Mutations in a minibinder against a Rhodococcus restriction endonuclease

Target, a restriction endonuclease (possibly a single domain) from an unclassified Rhodococcus: MGAKPKTIQSYREAELNAVRQIVELGRADVKATPIGADYGIDLVGDNLIGQVKWQVAKISRPALQRLFGSRGAHAHLMLFFSKSEYTLQAVAYADSVGMCLFLYDKVGTLRPANPLAAEFFTGLKKAKGDERRAADERRAAKLEKHRQKMLAQHRAEDEHQLKSQSGELDT

Starting binder, 71 residues: MITEEEYLRKVEPLAVFYKDDPELLKKFKEYQKKKFEENKEEINKAPKVFDLALKYQQEFEKENGLPPDDY

Modelled complex:
């Protein structure tokens, strides 16, 4: 895809971009929360909550504490996505409570901002890449099998036609 | 009217930041009770109690000489 990338122009676009990329990486259960939802949870999935920030100021520890305070008893995975960098205290807090931190650029490309996020992100990308390569190999094998079948048919048709022209096939 | 128990339950997640410093954790939990007692009216009027508690936490950290978050 060589299309011109659209830049993110609103907090809703940033939310939808984060959801799209996590879903594309293999978490198809993740959805954006409805517009107007309270408490700053912007995406949810099976045992997963996340928040997206579209702001110039660095993300400080209190912002992450809000997400942590919203997690409920059963949310195991917490994802935080930000346009701007995280403070040192924010990163330390996220590491201590097991929160994945991401940054995204103006076209929405995610990158991990702490070790847990890197592990999560790399694992999903590897699995998707392995699935793509396996699918490509299966497709290539099917195409080669079909090509060989067509060549065999063509060879058989040529042999039949040649025999008819030479009179080897009587009646 | 929110009770002290209900308030402390809502804001309990803020204390996780101090989990590796038992003495500071104890001080912070005592501070949360103090702020509830001192500010019942403000707390009961607050549209988002957790945000108010975050403000109180910032005051606690300043009073105890903790470094500011590097804005």
């Amino acid at each position: 895809m060589g299309a011109k990338p659209k830049t993110i122009q609103s907090y809703r676009e940033a939310e939808l971009n984060a959801v799209r990329q996590i879903v594309e990486l293999g978490r198809a259960d993740v959805k954006a929360t409805p517009i107007g939802a309270d408490y700053g949870i912007d995406l949810v999935g099976d045992n997963l909550i996340g928040q997206v920030k579209w702001q110039v100021a660095k993300i400080s520890r209190p912002a992450l504490q809000r997400l942590f305070g919203s997690r409920g008893a059963h949310a195991h995975l917490m994802l935080f996505f930000s346009k701007s960098e995280y403070t040192l205290q924010a990163v330390a807090y996220a590491d201590s409570v097991g929160m994945c931190l991401f940054l995204y650029d103006k076209v929405g490309t995610l990158r991990p901002a702490n070790p847990l996020a890197a592990e999560f992100f790399t694992g999903l990308k590897k699995a998707k890449g392995d699935e793509r390569r396996a699918a490509d190999e299966r497709r290539a094998a099917k195409l080669e099998k079909h090509r060989q079948k067509m060549l065999a048919q063509h060879r058989a048709e040529d042999e039949h036609q040649l025999k008819s022209q030479s009179g080897e096939l009587d009646t | 009217m929110i009770t002290e128990e209900e308030y402390l339950r809502k804001v309990e997640p803020l204390a996780v930041f101090y989990k590796d410093d038992p003495e500071l954790l104890k001080k912070f939990k005592e501070y949360q009770k103090k702020k509830f007692e001192e500010n019942k009216e403000e707390i009961n009027k607050a549209p988002k109690v957790f945000d108010l508690a975050l403000k109180y936490q910032q005051e606690f950290e300043k009073e105890n000489g903790l470094p500011p978050d590097d804005y």

All structures and binding effects described here were computed, and none was measured.

(1) F17S replaced Phe17, in the binder's first helix, which packed against target Arg61 and Tyr93. The mutation seemed not to matter for predicted binding, and the starting design remained the parent. Serine only grazed target Arg61, Gln65 and Tyr93. In the binder's C-terminal loop, Asp69 exchanged a hydrogen bond to the backbone of target Arg61 for a salt bridge with that residue, while Pro67 lost its hydrogen bond to target Gln89. The new salt bridge may have offset the loss of the ring.

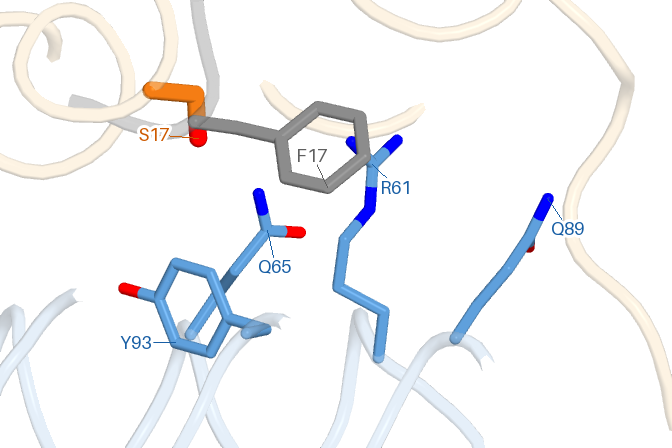
F17S beside target Arg61, Gln65, Gln89 and Tyr93, with the old side chain in gray, the new one in orange and target residues in blue. Dashes in these pictures mark polar contacts in a single prediction; the description keeps to bonds found in a majority of the models.

(2) D51Y altered Asp51, in the binder's third helix, which formed a salt bridge with target Arg66. When introduced into the parent, it severely impaired predicted binding. The complex could not be modelled reliably. Tyrosine is bulky and neutral, and the loss of a negative charge opposite the arginine was a likely cause.

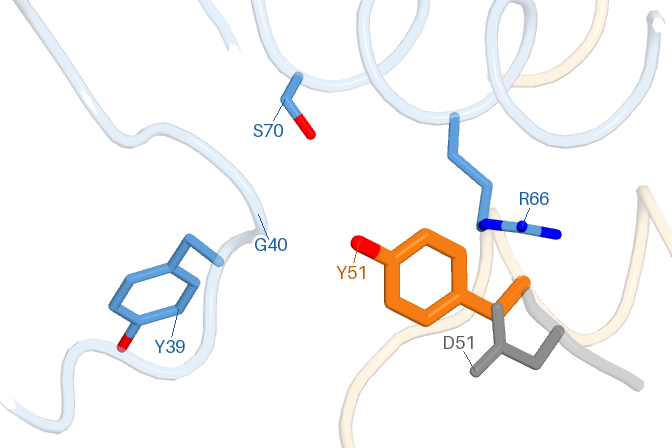
D51Y with target Tyr39, Gly40, Arg66 and Ser70.

(3) E61Y changed Glu61, further along the binder's third helix, which was paired in a salt bridge with target Arg61. Predicted affinity fell far below that of the parent, and the variant had no dependable binding mode. An aromatic ring can stack on an arginine, but here it apparently could not substitute for a carboxylate.

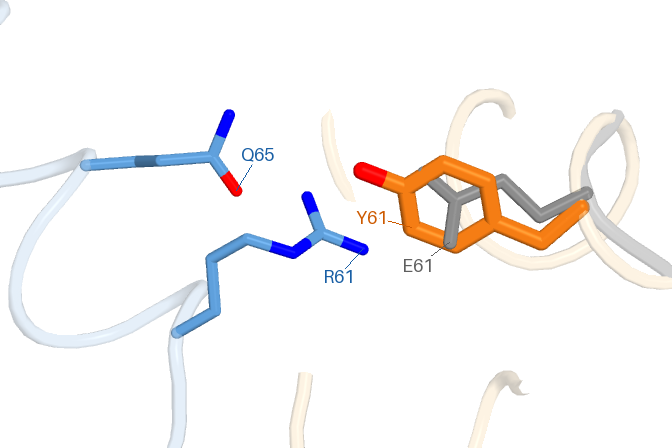
E61Y, superimposed on the parent's pose, with target Arg61 and Gln65.

(4) L54V shortened Leu54, a third-helix binder residue that lay against target Pro62, Gln65 and Arg66. The change seemed to hurt binding greatly in the prediction, which left the binder's placement uncertain. Valine has less reach than leucine and, being β-branched, is less suited to a helix. Either property could have loosened the packing against this stretch of target helix.

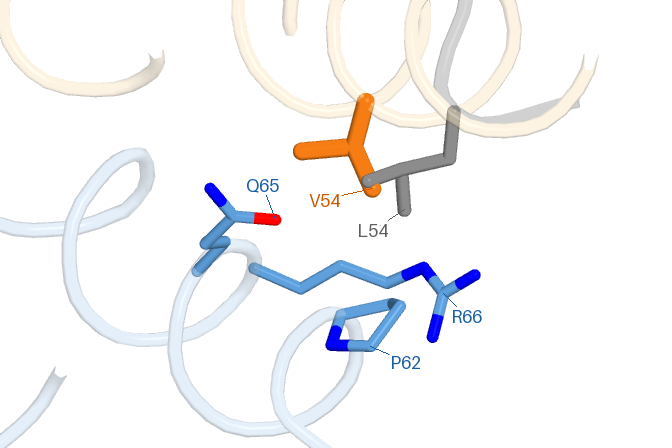
L54V with target Pro62, Gln65 and Arg66.

(5) V16T substituted Val16, in the binder's first helix, which touched target Phe68. In this binder, the mutation impaired predicted binding, and no reliable arrangement of the complex emerged. Threonine has nearly the shape of valine but carries a hydroxyl in place of a methyl group, so the penalty probably reflected added polarity against a hydrophobic surface.

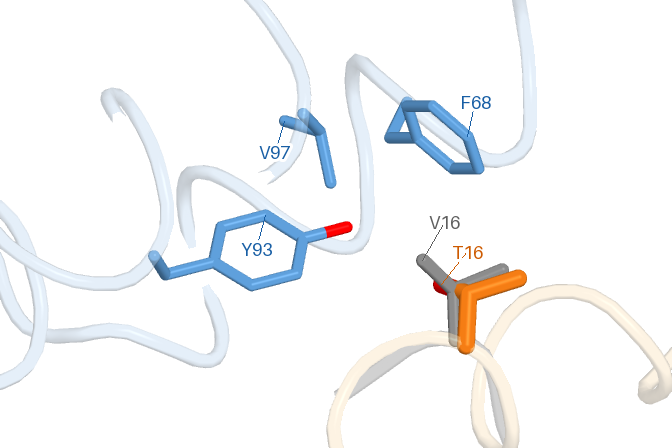
V16T, superimposed on the parent's pose, with target Phe68, Tyr93 and Val97.

(6) D51Q returned to binder Asp51, the salt-bridge partner of target Arg66. Computed affinity was greatly diminished relative to the parent, and the binding mode was unresolved. Glutamine is polar and can accept a hydrogen bond from arginine, but it has no charge. Together with D51Y, this suggested that the position needed an acid.

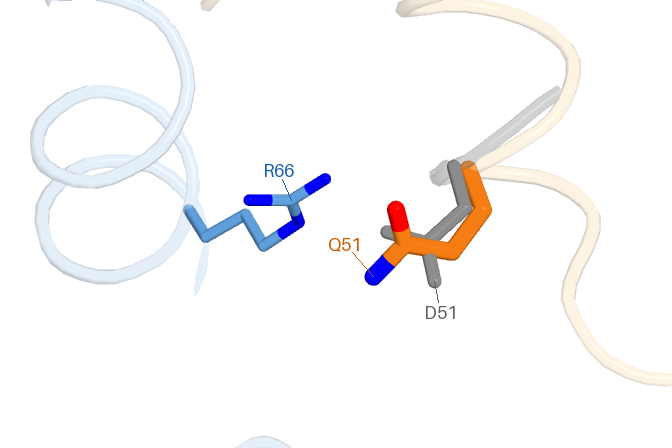
D51Q, superimposed on the parent's pose, with target Arg66.

(7) Q57Y replaced Gln57, in the binder's third helix, which was hydrogen-bonded to target Gln65. The mutation appeared highly detrimental to predicted binding and gave no trustworthy model of the complex. A large, rigid phenol would be unlikely to reproduce the pairing of two amides, and it may also have crowded the site.

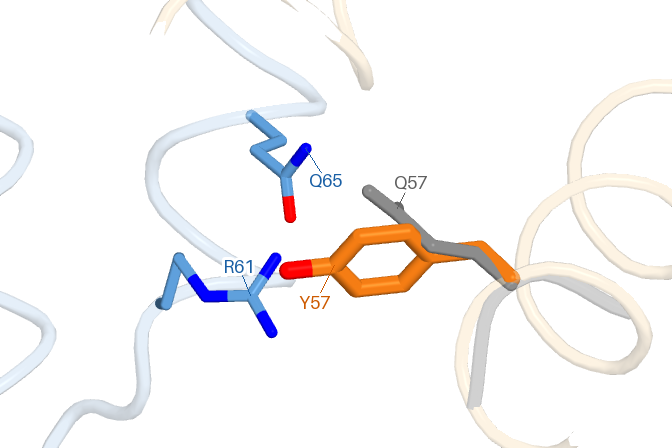
Q57Y, superimposed on the parent's pose, with target Arg61 and Gln65.

(8) F50W enlarged Phe50, in the binder's third helix, which rested on target Gln65, Arg66 and Gly69. Introducing it had little effect on predicted binding, and it was not carried forward. Tryptophan formed a hydrogen bond to the backbone of target Gln65 and packed against Gln65, Phe68 and Gly69. However, binder Pro13, Leu14 and Val16 lost their contacts with target Gly69, Gln65 and Phe68, respectively. The larger ring seemed to take over surface from the binder's first helix, with little net gain.

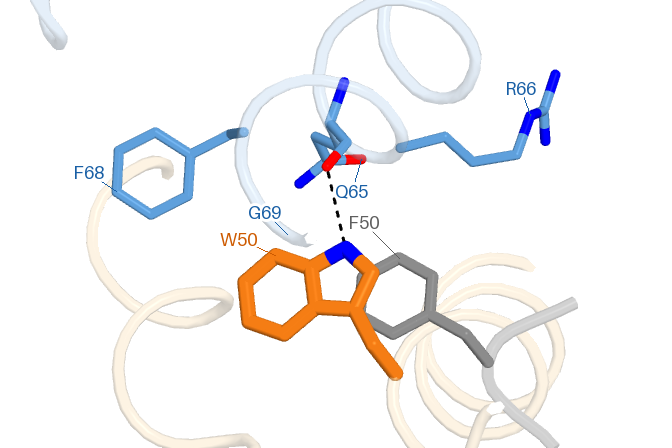
F50W with target Gln65, Arg66, Phe68 and Gly69.

(9) Q57E exchanged the amide of binder Gln57, hydrogen-bonded to target Gln65, for a carboxylate. Predicted affinity dropped sharply from that of the parent, and the binder could not be placed with confidence. Glutamate matches glutamine in size, but its side chain cannot donate a hydrogen bond and its charge is costly to bury. With Q57Y, this pointed to a preference for the neutral amide.

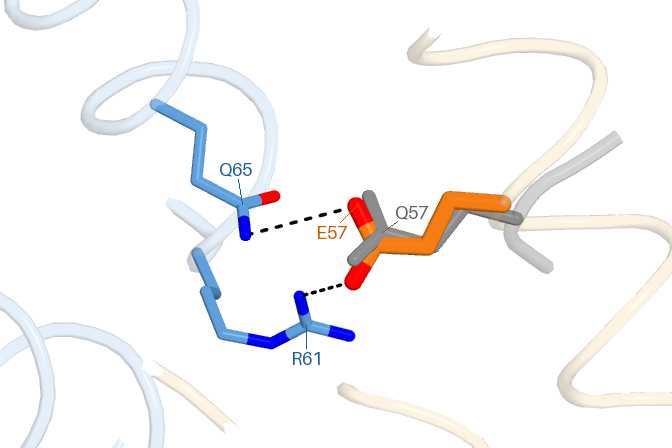
Q57E with target Arg61 and Gln65.

(10) K10Q removed the charge of Lys10, a first-helix binder residue with no persistent target contact. The mutation seemed to help predicted binding, and the variant became the parent. Gln10 likewise made no lasting contact, but its neighbors changed theirs. Binder Pro13 gained a backbone hydrogen bond to target Tyr93, and binder Val16 moved from target Phe68 to Tyr93 and Val97. Binder Phe50 and Leu54 lost contact with target Gly69 and Gln65, respectively. The benefit was presumably indirect, perhaps from a reseating of the first helix or reduced repulsion from the target's arginines.

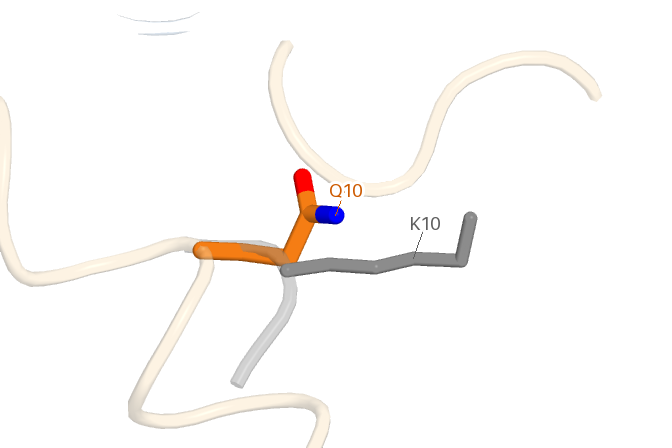
K10Q, with no target residue near enough to be drawn.

(11) F17M, made in the K10Q parent, replaced the ring of binder Phe17, which packed against target Arg61 and Tyr93. In this background, the mutation strongly impaired predicted binding. Methionine touched the same target residues, but binder Val16 slipped from target Tyr93 back toward Phe68, and binder Leu54 regained target Gln65. A flexible side chain may have failed to support the arrangement that accompanied K10Q. The contacts did not explain the size of the loss, given that serine had been tolerated in the starting design.

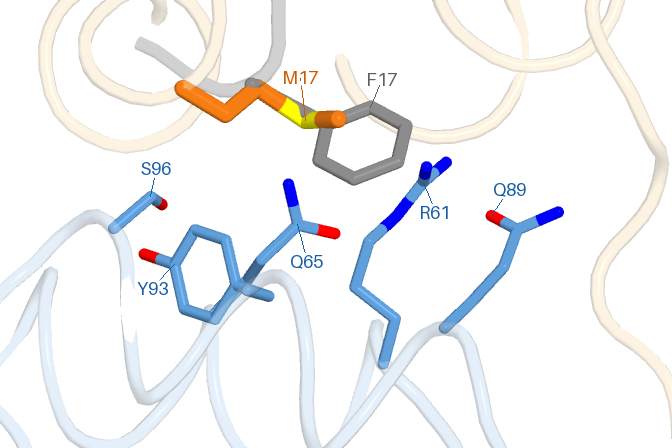
F17M with target Arg61, Gln65, Gln89, Tyr93 and Ser96.

(12) F17I put a β-branched side chain in place of binder Phe17, again at its contact with target Arg61 and Tyr93. Modelled affinity was far lower than the parent's, and no well-defined complex was obtained. As with methionine, hydrophobicity alone was insufficient. In the K10Q background, the site seemed to favor a flat ring that could lie against the arginine and tyrosine.

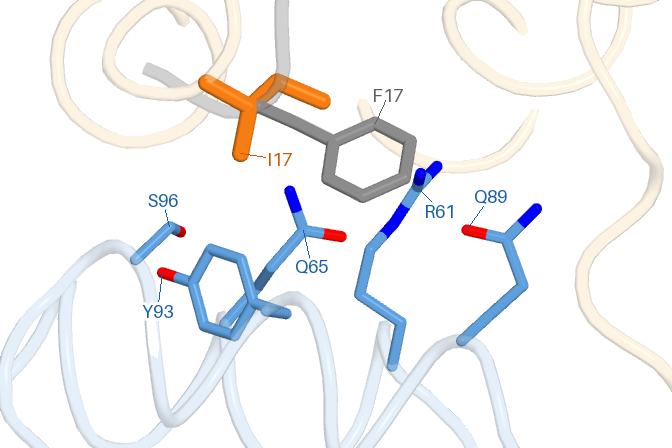
F17I with target Arg61, Gln65, Gln89, Tyr93 and Ser96.

(13) P67L altered Pro67, in the binder's C-terminal loop, whose backbone was hydrogen-bonded to target Gln89. The change seemed very harmful to predicted binding and left the docking of the binder in doubt. Leucine retains the backbone carbonyl but not the conformational restraint of proline, so the loop may have lost the shape it needed to meet the target.

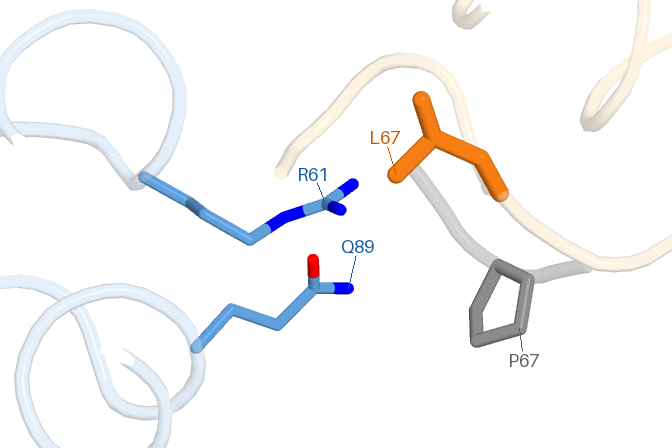
P67L, superimposed on the parent's pose, with target Arg61 and Gln89.

(14) E61S truncated binder Glu61, which formed the salt bridge with target Arg61. Once introduced, it markedly weakened predicted binding, and the resulting model was unreliable. Since a small hydroxyl side chain fared as poorly here as a large one had in E61Y, the missing charge was a likelier explanation than size.

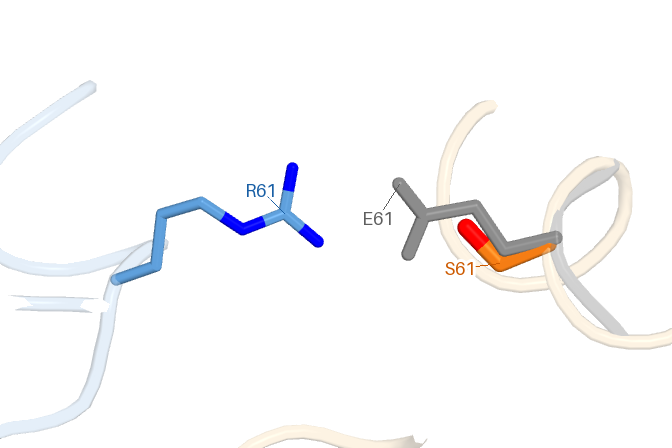
E61S, superimposed on the parent's pose, with target Arg61.

(15) K19R changed Lys19, in the loop after the binder's first helix, which donated a hydrogen bond to the backbone of target Ser96. Predicted affinity was diminished versus the parent. Arginine kept that bond, but binder Pro13 lost its hydrogen bond to target Tyr93 and binder Val16 lost target Val97, while binder Phe50 and Leu54 regained target Gly69 and Gln65. The bulkier guanidinium group may have displaced the first helix, undoing much of the shift seen with K10Q.

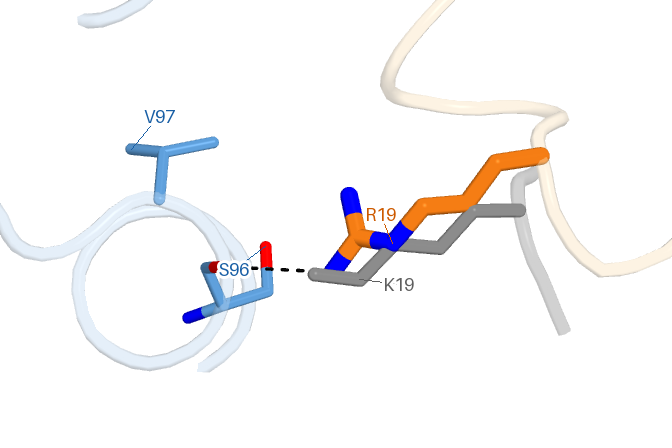
K19R with target Ser96 and Val97.

(16) D51E added a methylene group to binder Asp51, which paired with target Arg66. The mutation appeared to help predicted binding, and K10Q/D51E became the parent. Glutamate preserved the salt bridge, and binder Leu54 gained packing against target Arg66, although binder Pro68 lost a backbone hydrogen bond to target Gln89. The longer acid may have met the arginine at a better angle, and glutamate also favors helices more than aspartate does. The contrast with D51Q, of similar length, supported a requirement for charge.

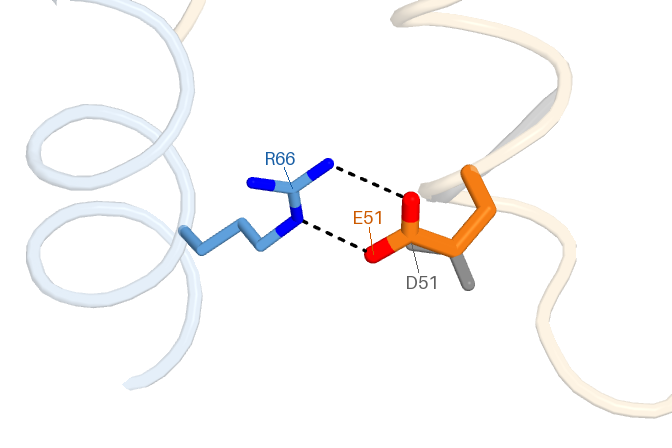
D51E with target Arg66.

(17) F17W enlarged the ring of binder Phe17, which in this parent touched target Arg61, Gln89 and Tyr93. When introduced into K10Q/D51E, it improved predicted binding and was retained. Tryptophan kept those contacts and also reached target Ala92. The broader indole probably filled the site more completely while preserving the flat aromatic face that methionine and isoleucine lacked.

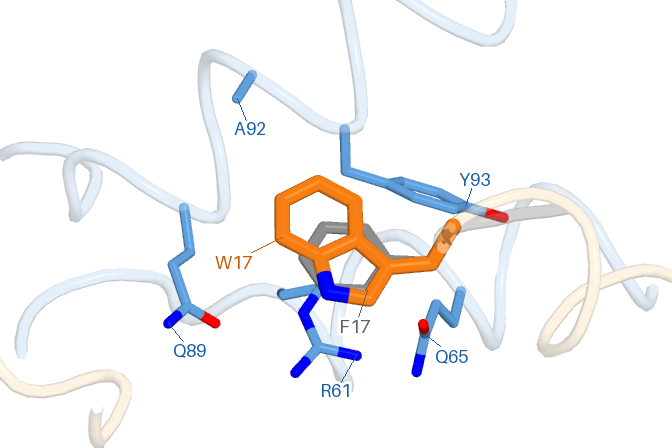
F17W with target Arg61, Gln65, Gln89, Ala92 and Tyr93.

The best design was K10Q/F17W/D51E. Its interface was modelled with confidence, and it was predicted to bind far better than the starting binder.

Final binder: MITEEEYLRQVEPLAVWYKDDPELLKKFKEYQKKKFEENKEEINKAPKVFELALKYQQEFEKENGLPPDDY

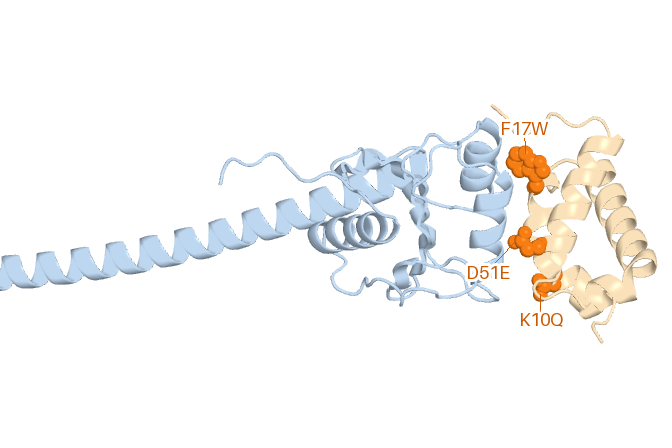
The final complex, with the target in pale blue, the binder in pale orange and the side chains of Gln10, Trp17 and Glu51 as orange spheres.

Overall, the predictions favored a binder that met both target Arg61 and Arg66 with acids, best supplied by glutamates at binder positions 61 and 51. Every neutral replacement tried at either position was strongly disfavored. Between them, the preferred binder residues were Leu54, against target Pro62, Gln65 and Arg66, and Gln57, whose amide paired with target Gln65. Valine at 54 and tyrosine or glutamate at 57 were substitutions to avoid. Binder position 50 accepted either phenylalanine or tryptophan.

On the binder's first helix, the predictions favored tryptophan at position 17, against target Arg61, Gln89, Ala92 and Tyr93. Methionine and isoleucine were poor there, although serine was tolerated before K10Q was introduced. Nonpolar Val16, which finally lay on target Tyr93 and Val97, was preferred to threonine in the starting design, and glutamine was preferred to lysine at binder position 10, just outside the interface. In the binder's loops, the predictions favored lysine over arginine at position 19, facing the backbone of target Ser96, and proline over leucine at position 67, in the tail that lay along target Thr87, Leu88 and Gln89.